Designing a minibinder against an oxidoreductase domain from Didymodactylos carnosus

How does a small protein hold a surface that is greasy in the middle, positively charged at one side and lined with amides at the other? That is the problem posed here by an NADP-dependent oxidoreductase domain-containing protein from Didymodactylos carnosus; the sequence shown may be one domain of it. The binder is a minibinder of 85 residues. Every structure and every effect on binding described below is computed, plausible perhaps, but not measured, and whether any of these designs really binds is unknown.

Target sequence: MPSFGLGLYQADANERTVKVVKTAIDLGYRLLDTAQLYGNEIQTGQGIRASQIPREHIFITTKLYTTTGGRRQVLQSFQQSLNNLMVNYIDLYLIHAQ

Starting binder sequence: QRRARAEAEALARRFAEREGLELQVLYAEPGTAIFLDRRTGLLYVATRDPDELEAYLREYAREYPIEVTRFEFEGYVIFRLRRRR

Co-folded model of the target and the binder:
């Protein structure tokens, strides 16, 4: 796990967040911590791609809110995060609520 | 029911040992475990009742670029999910 990480709690779902993510990666950040509940996974992915740092050098953490919808809901949540971020894998996937 | 949930988790751990995965269990219920391989970031679903999930994944793959790989292990079916580029 990289030593410097950017948390995206409360970052808006807009172009400012894309620039913040890109700028952080350009400055040497290699861990990004987002969540489905934050609503900014799309912008997080956009910022990663704008940085031109290869995906394998970026550590992505995101989170599903809950598992109460059962096994299908968990699968759907994971796939939605992949689609929002436009990545092939997630490095660490957590449950927000227990 | 807790023994059946523990069975699914234990099966996932034995599969992970065989395949060299660094396991993180995300969700478990009787007969099903969902887990992540922390080395690759890929998601796995191990289940004794695969038919509904396989139908769902087949339908999902028609609209979205995912690769689903199927394994059989100790009476469970295990699906590995990867988004294709």
């Amino acid at each position: 796990m990289p030593s410097f990480g950017l948390g995206l709690y409360q970052a808006d779902a807009n172009e400012r967040t894309v620039k913040v993510v890109k700028t952080a990666i350009d400055l040497g950040y290699r861990l990004l911590d987002t969540a489905q509940l934050y609503g900014n996974e799309i912008q997080t992915g956009q910022g990663i791609r704008a940085s031109q740092i290869p995906r394998e050098h970026i550590f992505i953490t995101t989170k599903l809110y809950t598992t109460t919808g059962g096994r299908r809901q968990v699968l759907q949540s994971f796939q939605q995060s992949l689609n929002n971020l436009m990545v092939n894998y997630i490095d660490l996937y957590l449950i927000h609520a227990q | 029911q807790r023994r059946a949930r523990a069975e699914a988790e234990a099966l996932a751990r034995r599969f992970a040992e065989r395949e060299g995965l660094e396991l993180q269990v995300l969700y478990a219920e009787p007969g099903t475990a969902i887990f992540l391989d922390r080395r690759t970031g890929l998601l796995y679903v191990a289940t004794r009742d695969p038919d509904e999930l396989e139908a769902y994944l087949r339908e999902y793959a028609r609209e979205y670029p995912i690769e689903v790989t199927r394994f059989e292990f100790e009476g469970y079916v295990i699906f590995r999910l990867r988004r294709r580029r």

The target offers one face of a helix and the loop and strand beyond it. Arg71 and Arg72 bring positive charge; Val74, Leu75 and Phe78 form the greasy centre; Gln76, Gln79, Gln80 and Asn83 are polar but uncharged. Past them lie the loop from Met86 to Asp91 and the strand residues Leu92, Tyr93 and Ile95. The starting binder meets this surface with a sheet and its second helix. Each variant below changes the best design so far, and a swap is written as old residue, position, new residue.

1. Does L53W+Y64H strengthen the binding of the binder to the target? No, predicted binding gets weaker, so the best design so far is unchanged. Leu53, on the binder's second helix, rests against the target's Arg71 and Leu75, while Tyr64, in a loop, lies against Asn83. With Trp53 and His64 the model no longer settles on a dependable placement, so there are no new contacts to read. The larger Trp may fit poorly where Leu sat, but the two swaps come together and the loss cannot be divided between them.

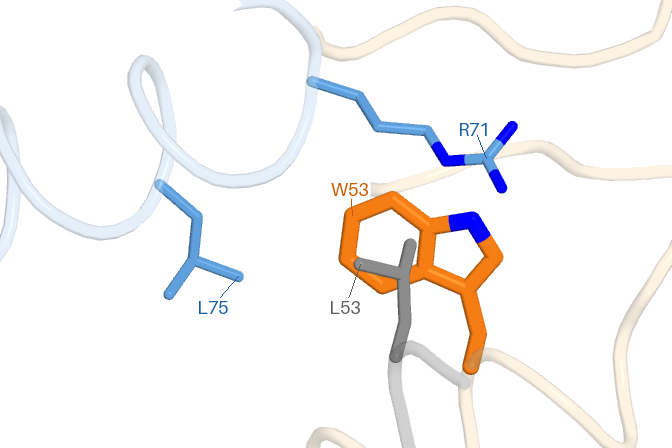
Close-up of L53W near the target's Arg71 and Leu75, with the old side chain in gray, the new one in orange and the target's residues in blue. These views use one predicted model apiece and draw its polar contacts as dashes; the text follows the consensus of the predictions, so the two can differ.

2. What is the net effect on binding when the best design so far is altered to give the L36V+E52R variant? A large net loss in predicted binding, and the variant is set aside. Leu36, on the binder's second strand, covers the target's Phe78. Glu52, on the second helix, forms salt bridges with Arg71 and Arg72. Arg52 would bring positive charge to two positive residues, a likely source of repulsion. Val36 is still greasy but smaller, and its share of the loss is unknown, since the variant has no reliable modelled pose.

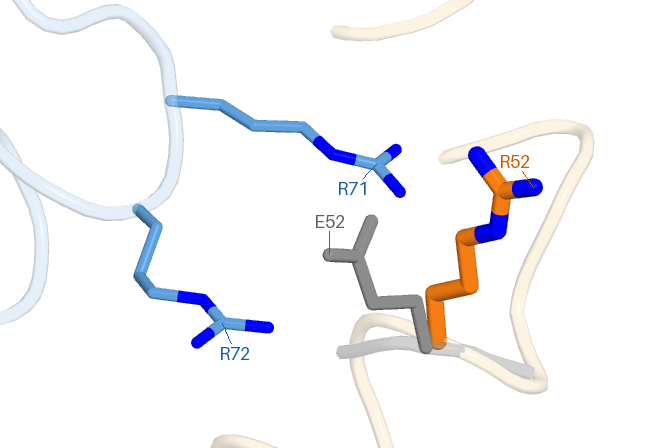
Close-up of E52R beside the target's Arg71 and Arg72, with the variant laid onto the earlier design's pose.

3. Tell me whether T32N+I34V affects how the binder binds the target. It seems to: predicted binding weakens greatly, and the earlier design is kept. Both residues sit on the binder's second strand. Thr32 hydrogen-bonds to the target's Arg71 and lies against it; Ile34 nestles among Arg71, Val74 and Leu75. Asn32 stays polar and Val34 stays greasy, so these are mild changes on paper. Val does have less surface to offer the greasy patch, but that alone hardly accounts for so large a drop, and the model cannot place the variant with confidence.

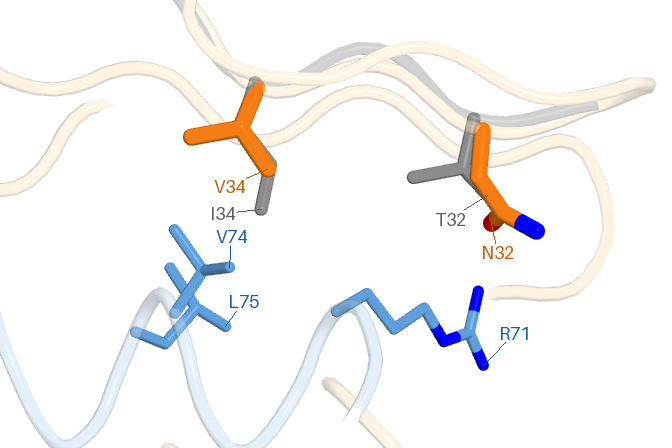
Close-up of I34V and T32N near the target's Arg71, Val74 and Leu75, with the variant laid onto the earlier design's pose.

4. Does D49H strengthen the binding of the binder to the target? No, predicted binding gets much weaker, and the best design so far stands. Asp49 lies in a binder loop, where its backbone, not its side chain, hydrogen-bonds to the target's Arg71. His49 still has a backbone, so that contact is not ruled out by the swap itself. What certainly goes is a negative charge close to a positive residue, and this may be part of the cost. No trustworthy pose emerges to show what becomes of the hydrogen bond.

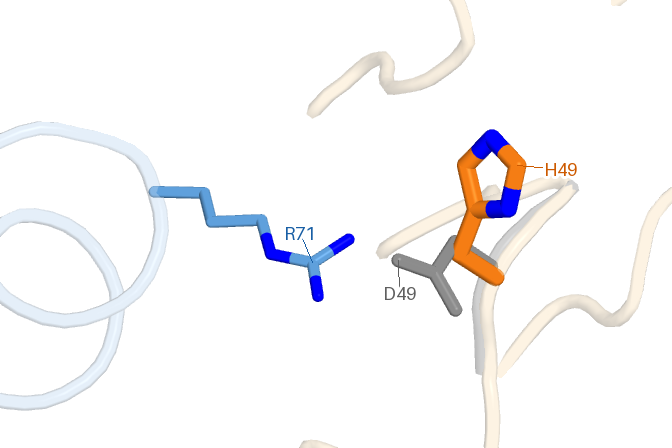
Close-up of D49H near the target's Arg71, with the variant laid onto the earlier design's pose.

5. What is the net effect on binding when the best design so far is altered to give the I34W+L53V variant? A large net loss in predicted binding, so nothing is carried forward. Ile34 fills a place beside the target's Arg71, Val74 and Leu75, and Leu53 touches Arg71 and Leu75 from the helix. Trp34 is much bulkier than Ile, while Val53 is smaller than Leu. One inference is that this greasy patch is sensitive to size, but the variant's pose is uncertain and either swap could be the culprit.

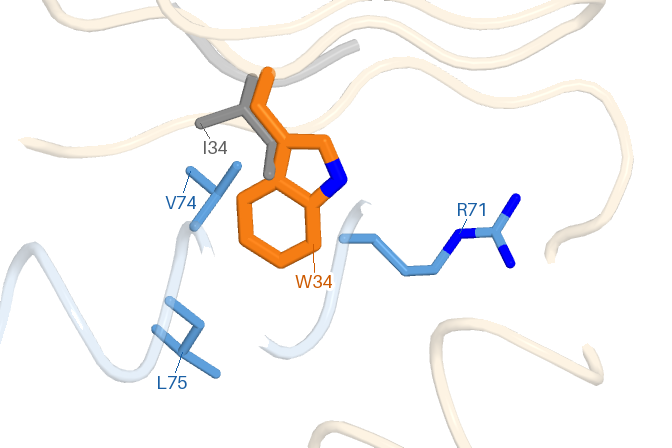
Close-up of I34W near the target's Arg71, Val74 and Leu75.

6. Tell me whether A55R+Y56F affects how the binder binds the target. It seems to: predicted binding weakens, and the variant is dropped. Here the modelled contacts can be compared. On the binder's second helix, Phe56 keeps Tyr56's contacts with the target's Arg72 and Gln76 and adds Leu75. Ala55 has no steady contact with the target, and neither does Arg55. Elsewhere, Glu29 trades its packing against Arg71 for a salt bridge, Tyr60 reaches Gln76 and Ile66 reaches Gln79, but Thr47 and the backbone of Asp49 both lose their hydrogen bonds to Arg71. Arg55 also adds positive charge to a helix that faces two arginines, which may hurt; the pair does not show which swap matters more.

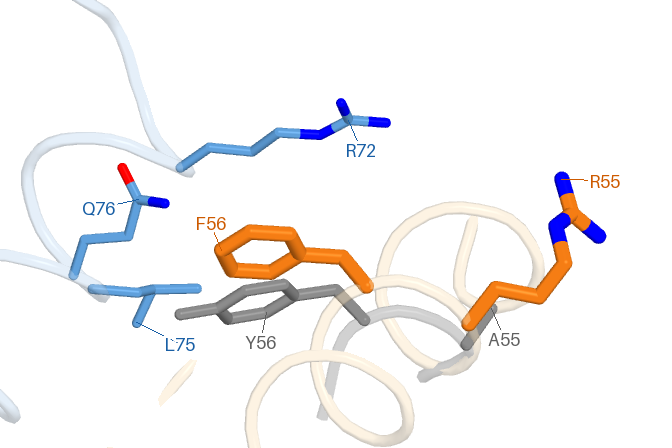
Close-up of Y56F and A55R near the target's Arg72, Leu75 and Gln76.

7. Does Y27N strengthen the binding of the binder to the target? No, predicted binding gets much weaker, and the best design so far remains. Tyr27, on the binder's first strand, spreads over the target's Thr67, Gly70, Arg71 and Val74. Asn27 is small and polar and has no aromatic ring, so it probably cannot cover the same area. The swap is made alone, so the predicted loss belongs to this position, even though the variant's own pose is not clear.

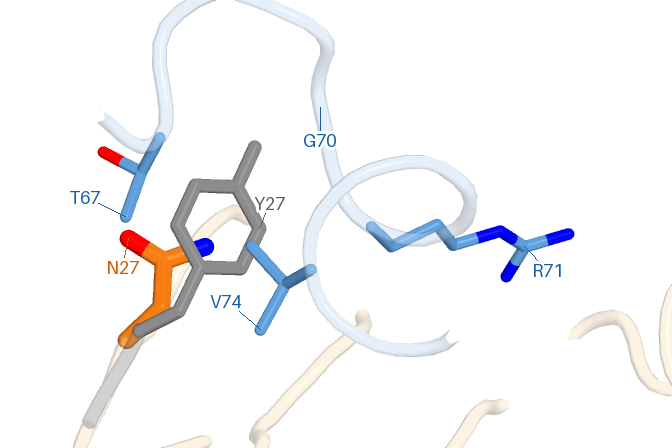
Close-up of Y27N near the target's Thr67, Gly70, Arg71 and Val74, with the variant laid onto the earlier design's pose.

8. What is the net effect on binding when the best design so far is altered to give the G41L+R84T variant? A large net loss in predicted binding, and the design is left as it was. Gly41, on the binder's third strand, only skims the target's Phe78, Tyr89 and Ile90, and Arg84, in a loop near the end of the chain, grazes Asn88. Leu41 adds a greasy side chain and Thr84 removes a positive charge. Contacts this light do not explain a loss this large, and without a dependable pose the cause stays open.

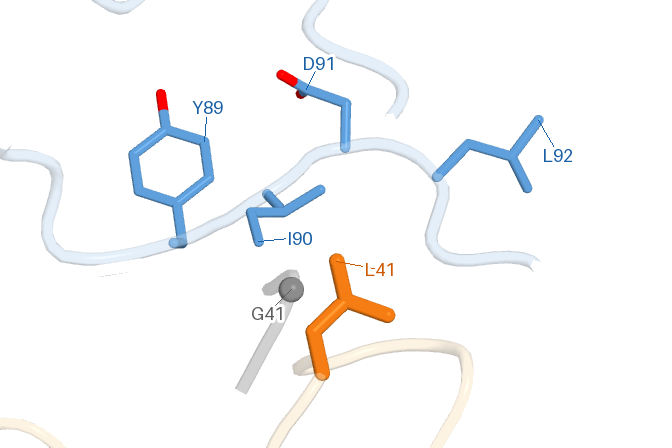
Close-up of G41L near the target's Tyr89, Ile90, Asp91 and Leu92.

9. Tell me whether Q24R+T32Q affects how the binder binds the target. It seems to: predicted binding weakens greatly, so the variant goes no further. The side chain of Gln24, on the binder's first strand, hydrogen-bonds to the backbone of the target's Tyr93. Thr32, on the second strand, hydrogen-bonds to Arg71 and rests against it. Arg24 and Gln32 are both longer than the residues they replace, and each swap puts a hydrogen bond at risk. Whether either bond survives cannot be seen, because the model is unsure of the pose.

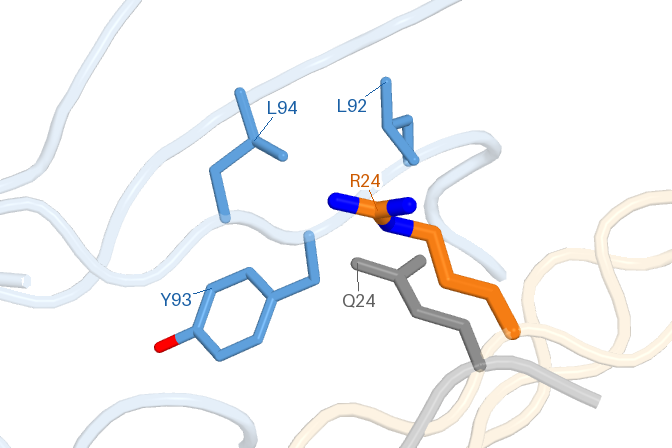
Close-up of Q24R near the target's Leu92, Tyr93 and Leu94.

10. Does T40M+R85L strengthen the binding of the binder to the target? No, predicted binding gets weaker, and the best design so far holds its place. Thr40 and Arg85 both lie in binder loops and make only fleeting contact with the target, Thr40 with Tyr89 and Arg85 with Asn88. Met40 and Leu85 are greasy where the originals are polar or charged, which may suit a polar neighbour like Asn88 less well. The contacts say little more, and the variant has no firm pose.

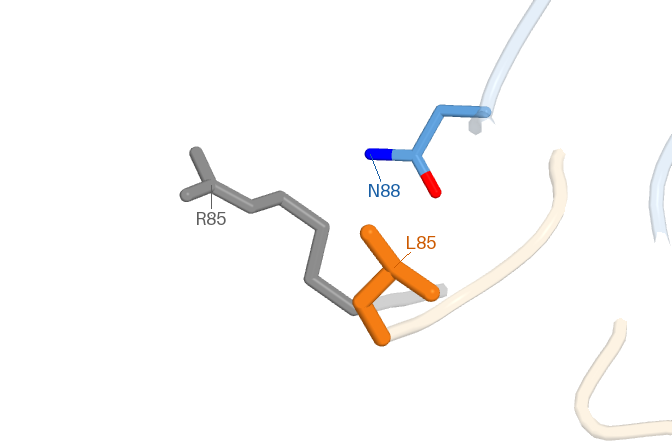
Close-up of R85L near the target's Asn88.

11. What is the net effect on binding when the best design so far is altered to give the E29A+L36E variant? A large net loss in predicted binding, and it is not adopted. Glu29, on the binder's first strand, lies along the target's Arg71; Leu36, on the second, covers Phe78. Ala29 gives up a negative charge beside a positive residue, while Glu36 brings one to a greasy ring. Both changes run against the local chemistry, though their shares cannot be separated and no pose can be relied on.

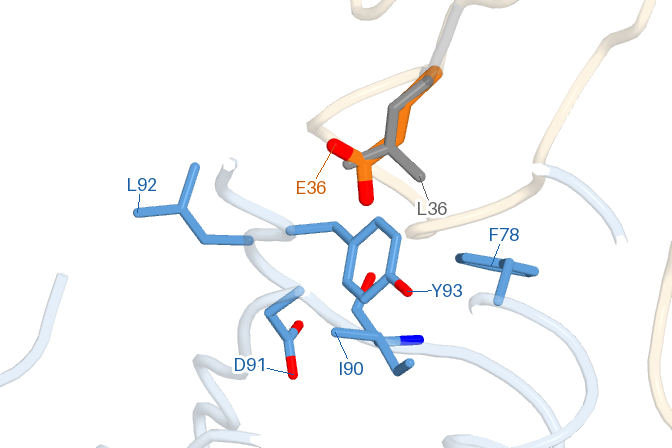
Close-up of L36E near the target's Phe78, Ile90, Asp91, Leu92 and Tyr93, with the variant laid onto the earlier design's pose.

12. Tell me whether R83S affects how the binder binds the target. It seems to: predicted binding improves, and Ser83 is carried forward. Arg83, on the binder's fifth strand, lies against the target's Leu82 and Asn88 and hydrogen-bonds to Asn83. Ser83 gives these up for a hydrogen bond to Asn88, keeping its touch on that residue. Meanwhile the binder's Arg85 comes to rest on Met86. The shorter side chain may leave Arg85 more room to approach, and since the swap is made alone, the predicted gain is its own.

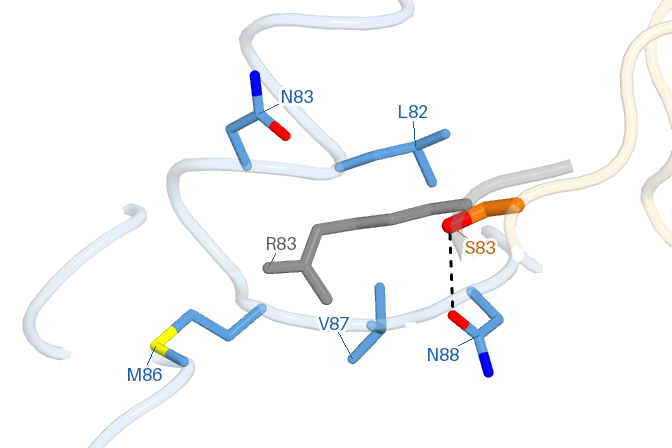
Close-up of R83S near the target's Leu82, Asn83, Met86, Val87 and Asn88.

13. Does Y60L+I66V strengthen the binding of the binder to the target? Yes, predicted binding strengthens, and both swaps join the best design so far. Tyr60, on the binder's second helix, lies against the target's Gln79 and hydrogen-bonds to Asn83; Leu60 keeps the first contact and loses the second. Val66, on the fourth strand, grazes Gln79 just as Ile66 does. The binder's Tyr64 now hydrogen-bonds to Gln76 and rests on it, and Glu29 exchanges its packing on Arg71 for a salt bridge. Against this, Thr32 no longer lies against Arg71 and Thr47 loses its hydrogen bond there. A smaller residue at 60 may let Tyr64 reach further, but the pair shares the credit.

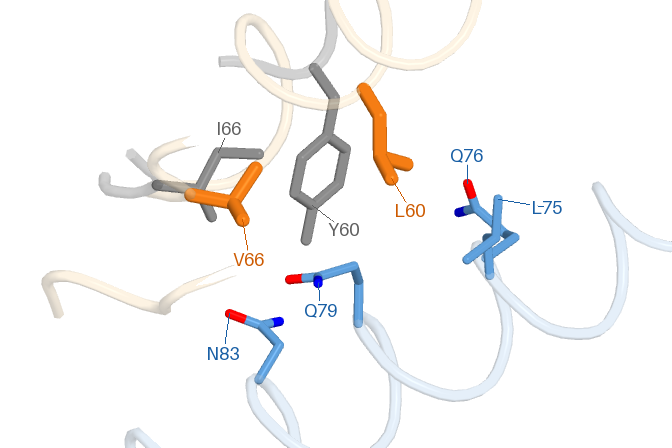
Close-up of Y60L and I66V near the target's Leu75, Gln76, Gln79 and Asn83.

14. What is the net effect on binding when the best design so far is altered to give the L53W+Y64S variant? A large net loss in predicted binding, so Leu53 and Tyr64 stay. Leu53 by now only brushes the target's Arg71 and Leu75, and Trp53 does press against both. Tyr64, however, hydrogen-bonds to Gln76 and Gln80 and lies against Gln76, Gln79 and Asn83, whereas Ser64 keeps only Gln79. The binder's Tyr27 also loses Thr67, and Glu52 its salt bridge with Arg72. Ser is probably too small to span what Tyr does, although Trp53 may add to the damage.

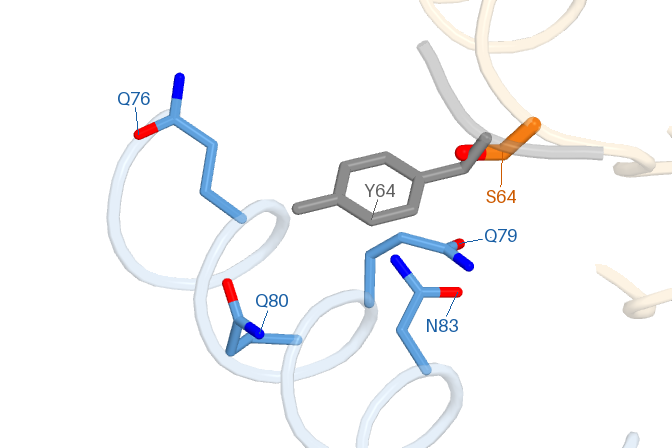
Close-up of Y64S near the target's Gln76, Gln79, Gln80 and Asn83.

15. Tell me whether Y27W affects how the binder binds the target. It seems to: predicted binding weakens, and Tyr27 is retained. Trp27 touches the same four target residues as Tyr27: Thr67, Gly70, Arg71 and Val74. The binder's Tyr56 even gains a hydrogen bond to the backbone of Arg72. The contacts therefore do not explain the loss. Trp is larger than Tyr and may sit less comfortably here, but that is only a guess.

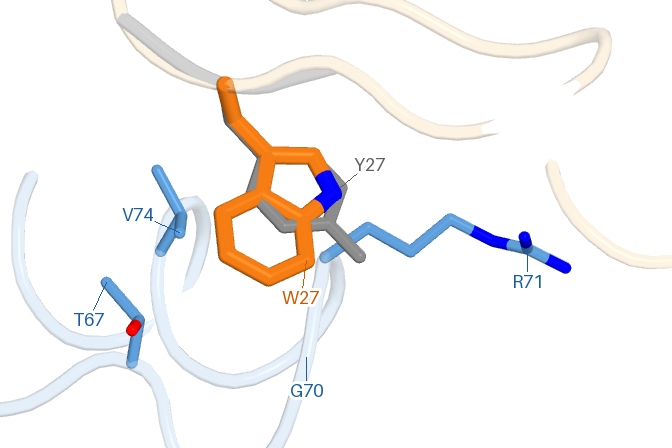
Close-up of Y27W near the target's Thr67, Gly70, Arg71 and Val74.

16. Does L36I+G41N strengthen the binding of the binder to the target? Yes, predicted binding strengthens, and the pair is carried forward. Leu36 lies against the target's Phe78 and Leu92; Ile36, equally greasy but differently branched, turns up against Tyr93 instead. Gly41 merely skims Phe78, Tyr89 and Ile90, while Asn41 settles on Tyr89. Elsewhere in the binder, Leu26 reaches Ile95, Glu29 again lies along Arg71 and Tyr56 hydrogen-bonds to the backbone of Arg72, while Ser83 loses its hydrogen bond to Asn88. Asn41 offers a side chain where Gly has none, which may help, but neither swap is tested alone.

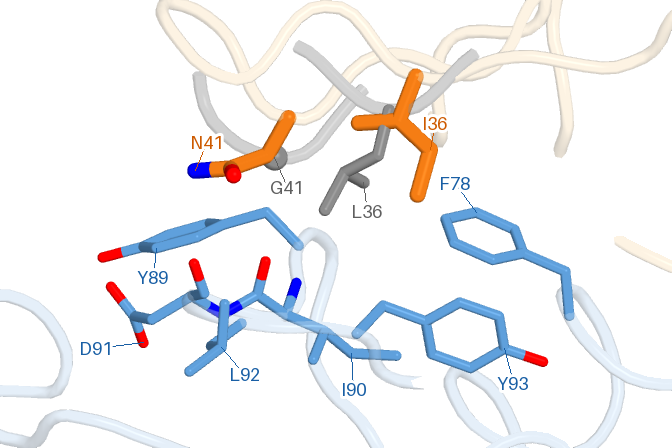
Close-up of L36I and G41N near the target's Phe78, Tyr89, Ile90, Asp91, Leu92 and Tyr93.

The trials end here, and the last variant is the overall best. It carries L36I, G41N, Y60L, I66V and R83S, and its predicted binding is far better than that of the starting design.

Final binder sequence: QRRARAEAEALARRFAEREGLELQVLYAEPGTAIFIDRRTNLLYVATRDPDELEAYLRELAREYPVEVTRFEFEGYVIFRLRSRR

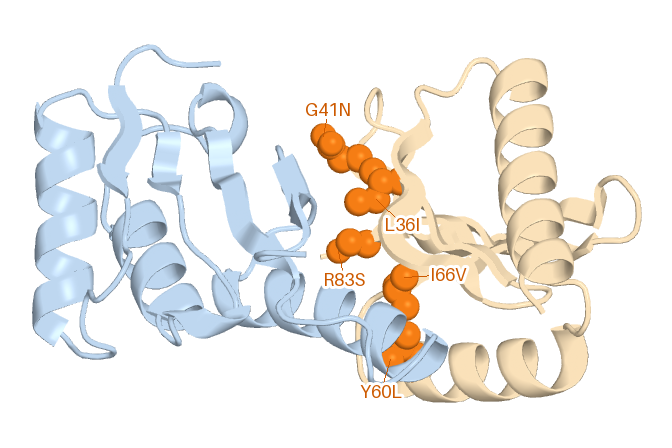
The whole final complex, with the target in pale blue, the binder in pale orange and the side chains that differ from the start as orange spheres.

What, then, does this target want from a binder? Around the target's Arg71 and Arg72, the predictions favor acids and a tyrosine. Glu29 and Glu52 form salt bridges there, and variants that remove either lose heavily, though always with a second swap. Asp49 is best left alone: His there is costly by itself. Tyr27 is the clearest case, since Asn and Trp each lose on their own; the position favors an aromatic ring, and Tyr over the larger Trp. Tyr56 also serves well, though its one replacement, Phe, is tested only alongside A55R.

Over the greasy centre, the predictions favor Ile34, with Val and Trp both losing in paired variants. Position 36 should stay greasy: Ile appears in a gain, Val and Glu in losses, all in company. Leu53 touches little in the end, yet every variant that replaces it loses, so there is no case for changing it.

Toward the amides, Tyr64 reaches Gln76, Gln79, Gln80 and Asn83, and its replacements, His and Ser, appear only in losing pairs. Leu60 beside it belongs to a winning pair. At the far edge, a small polar Ser83 is favored over Arg, this time on the evidence of a single swap, while Arg85 is worth keeping for its contacts with Asn83, Met86, Val87 and Asn88. Asn41 looks better than Leu41, with the same doubt about partners. Gln24 and Thr32 hold hydrogen bonds to the backbone of Tyr93 and to Arg71, and swaps there fare badly in combination.

What the predictions advise against is positive charge facing the two arginines, a charged group against Phe78, and the loss of Tyr27's ring. They also caution against judging by contacts alone: Trp27 keeps every contact of Tyr27 and is still predicted to bind less well.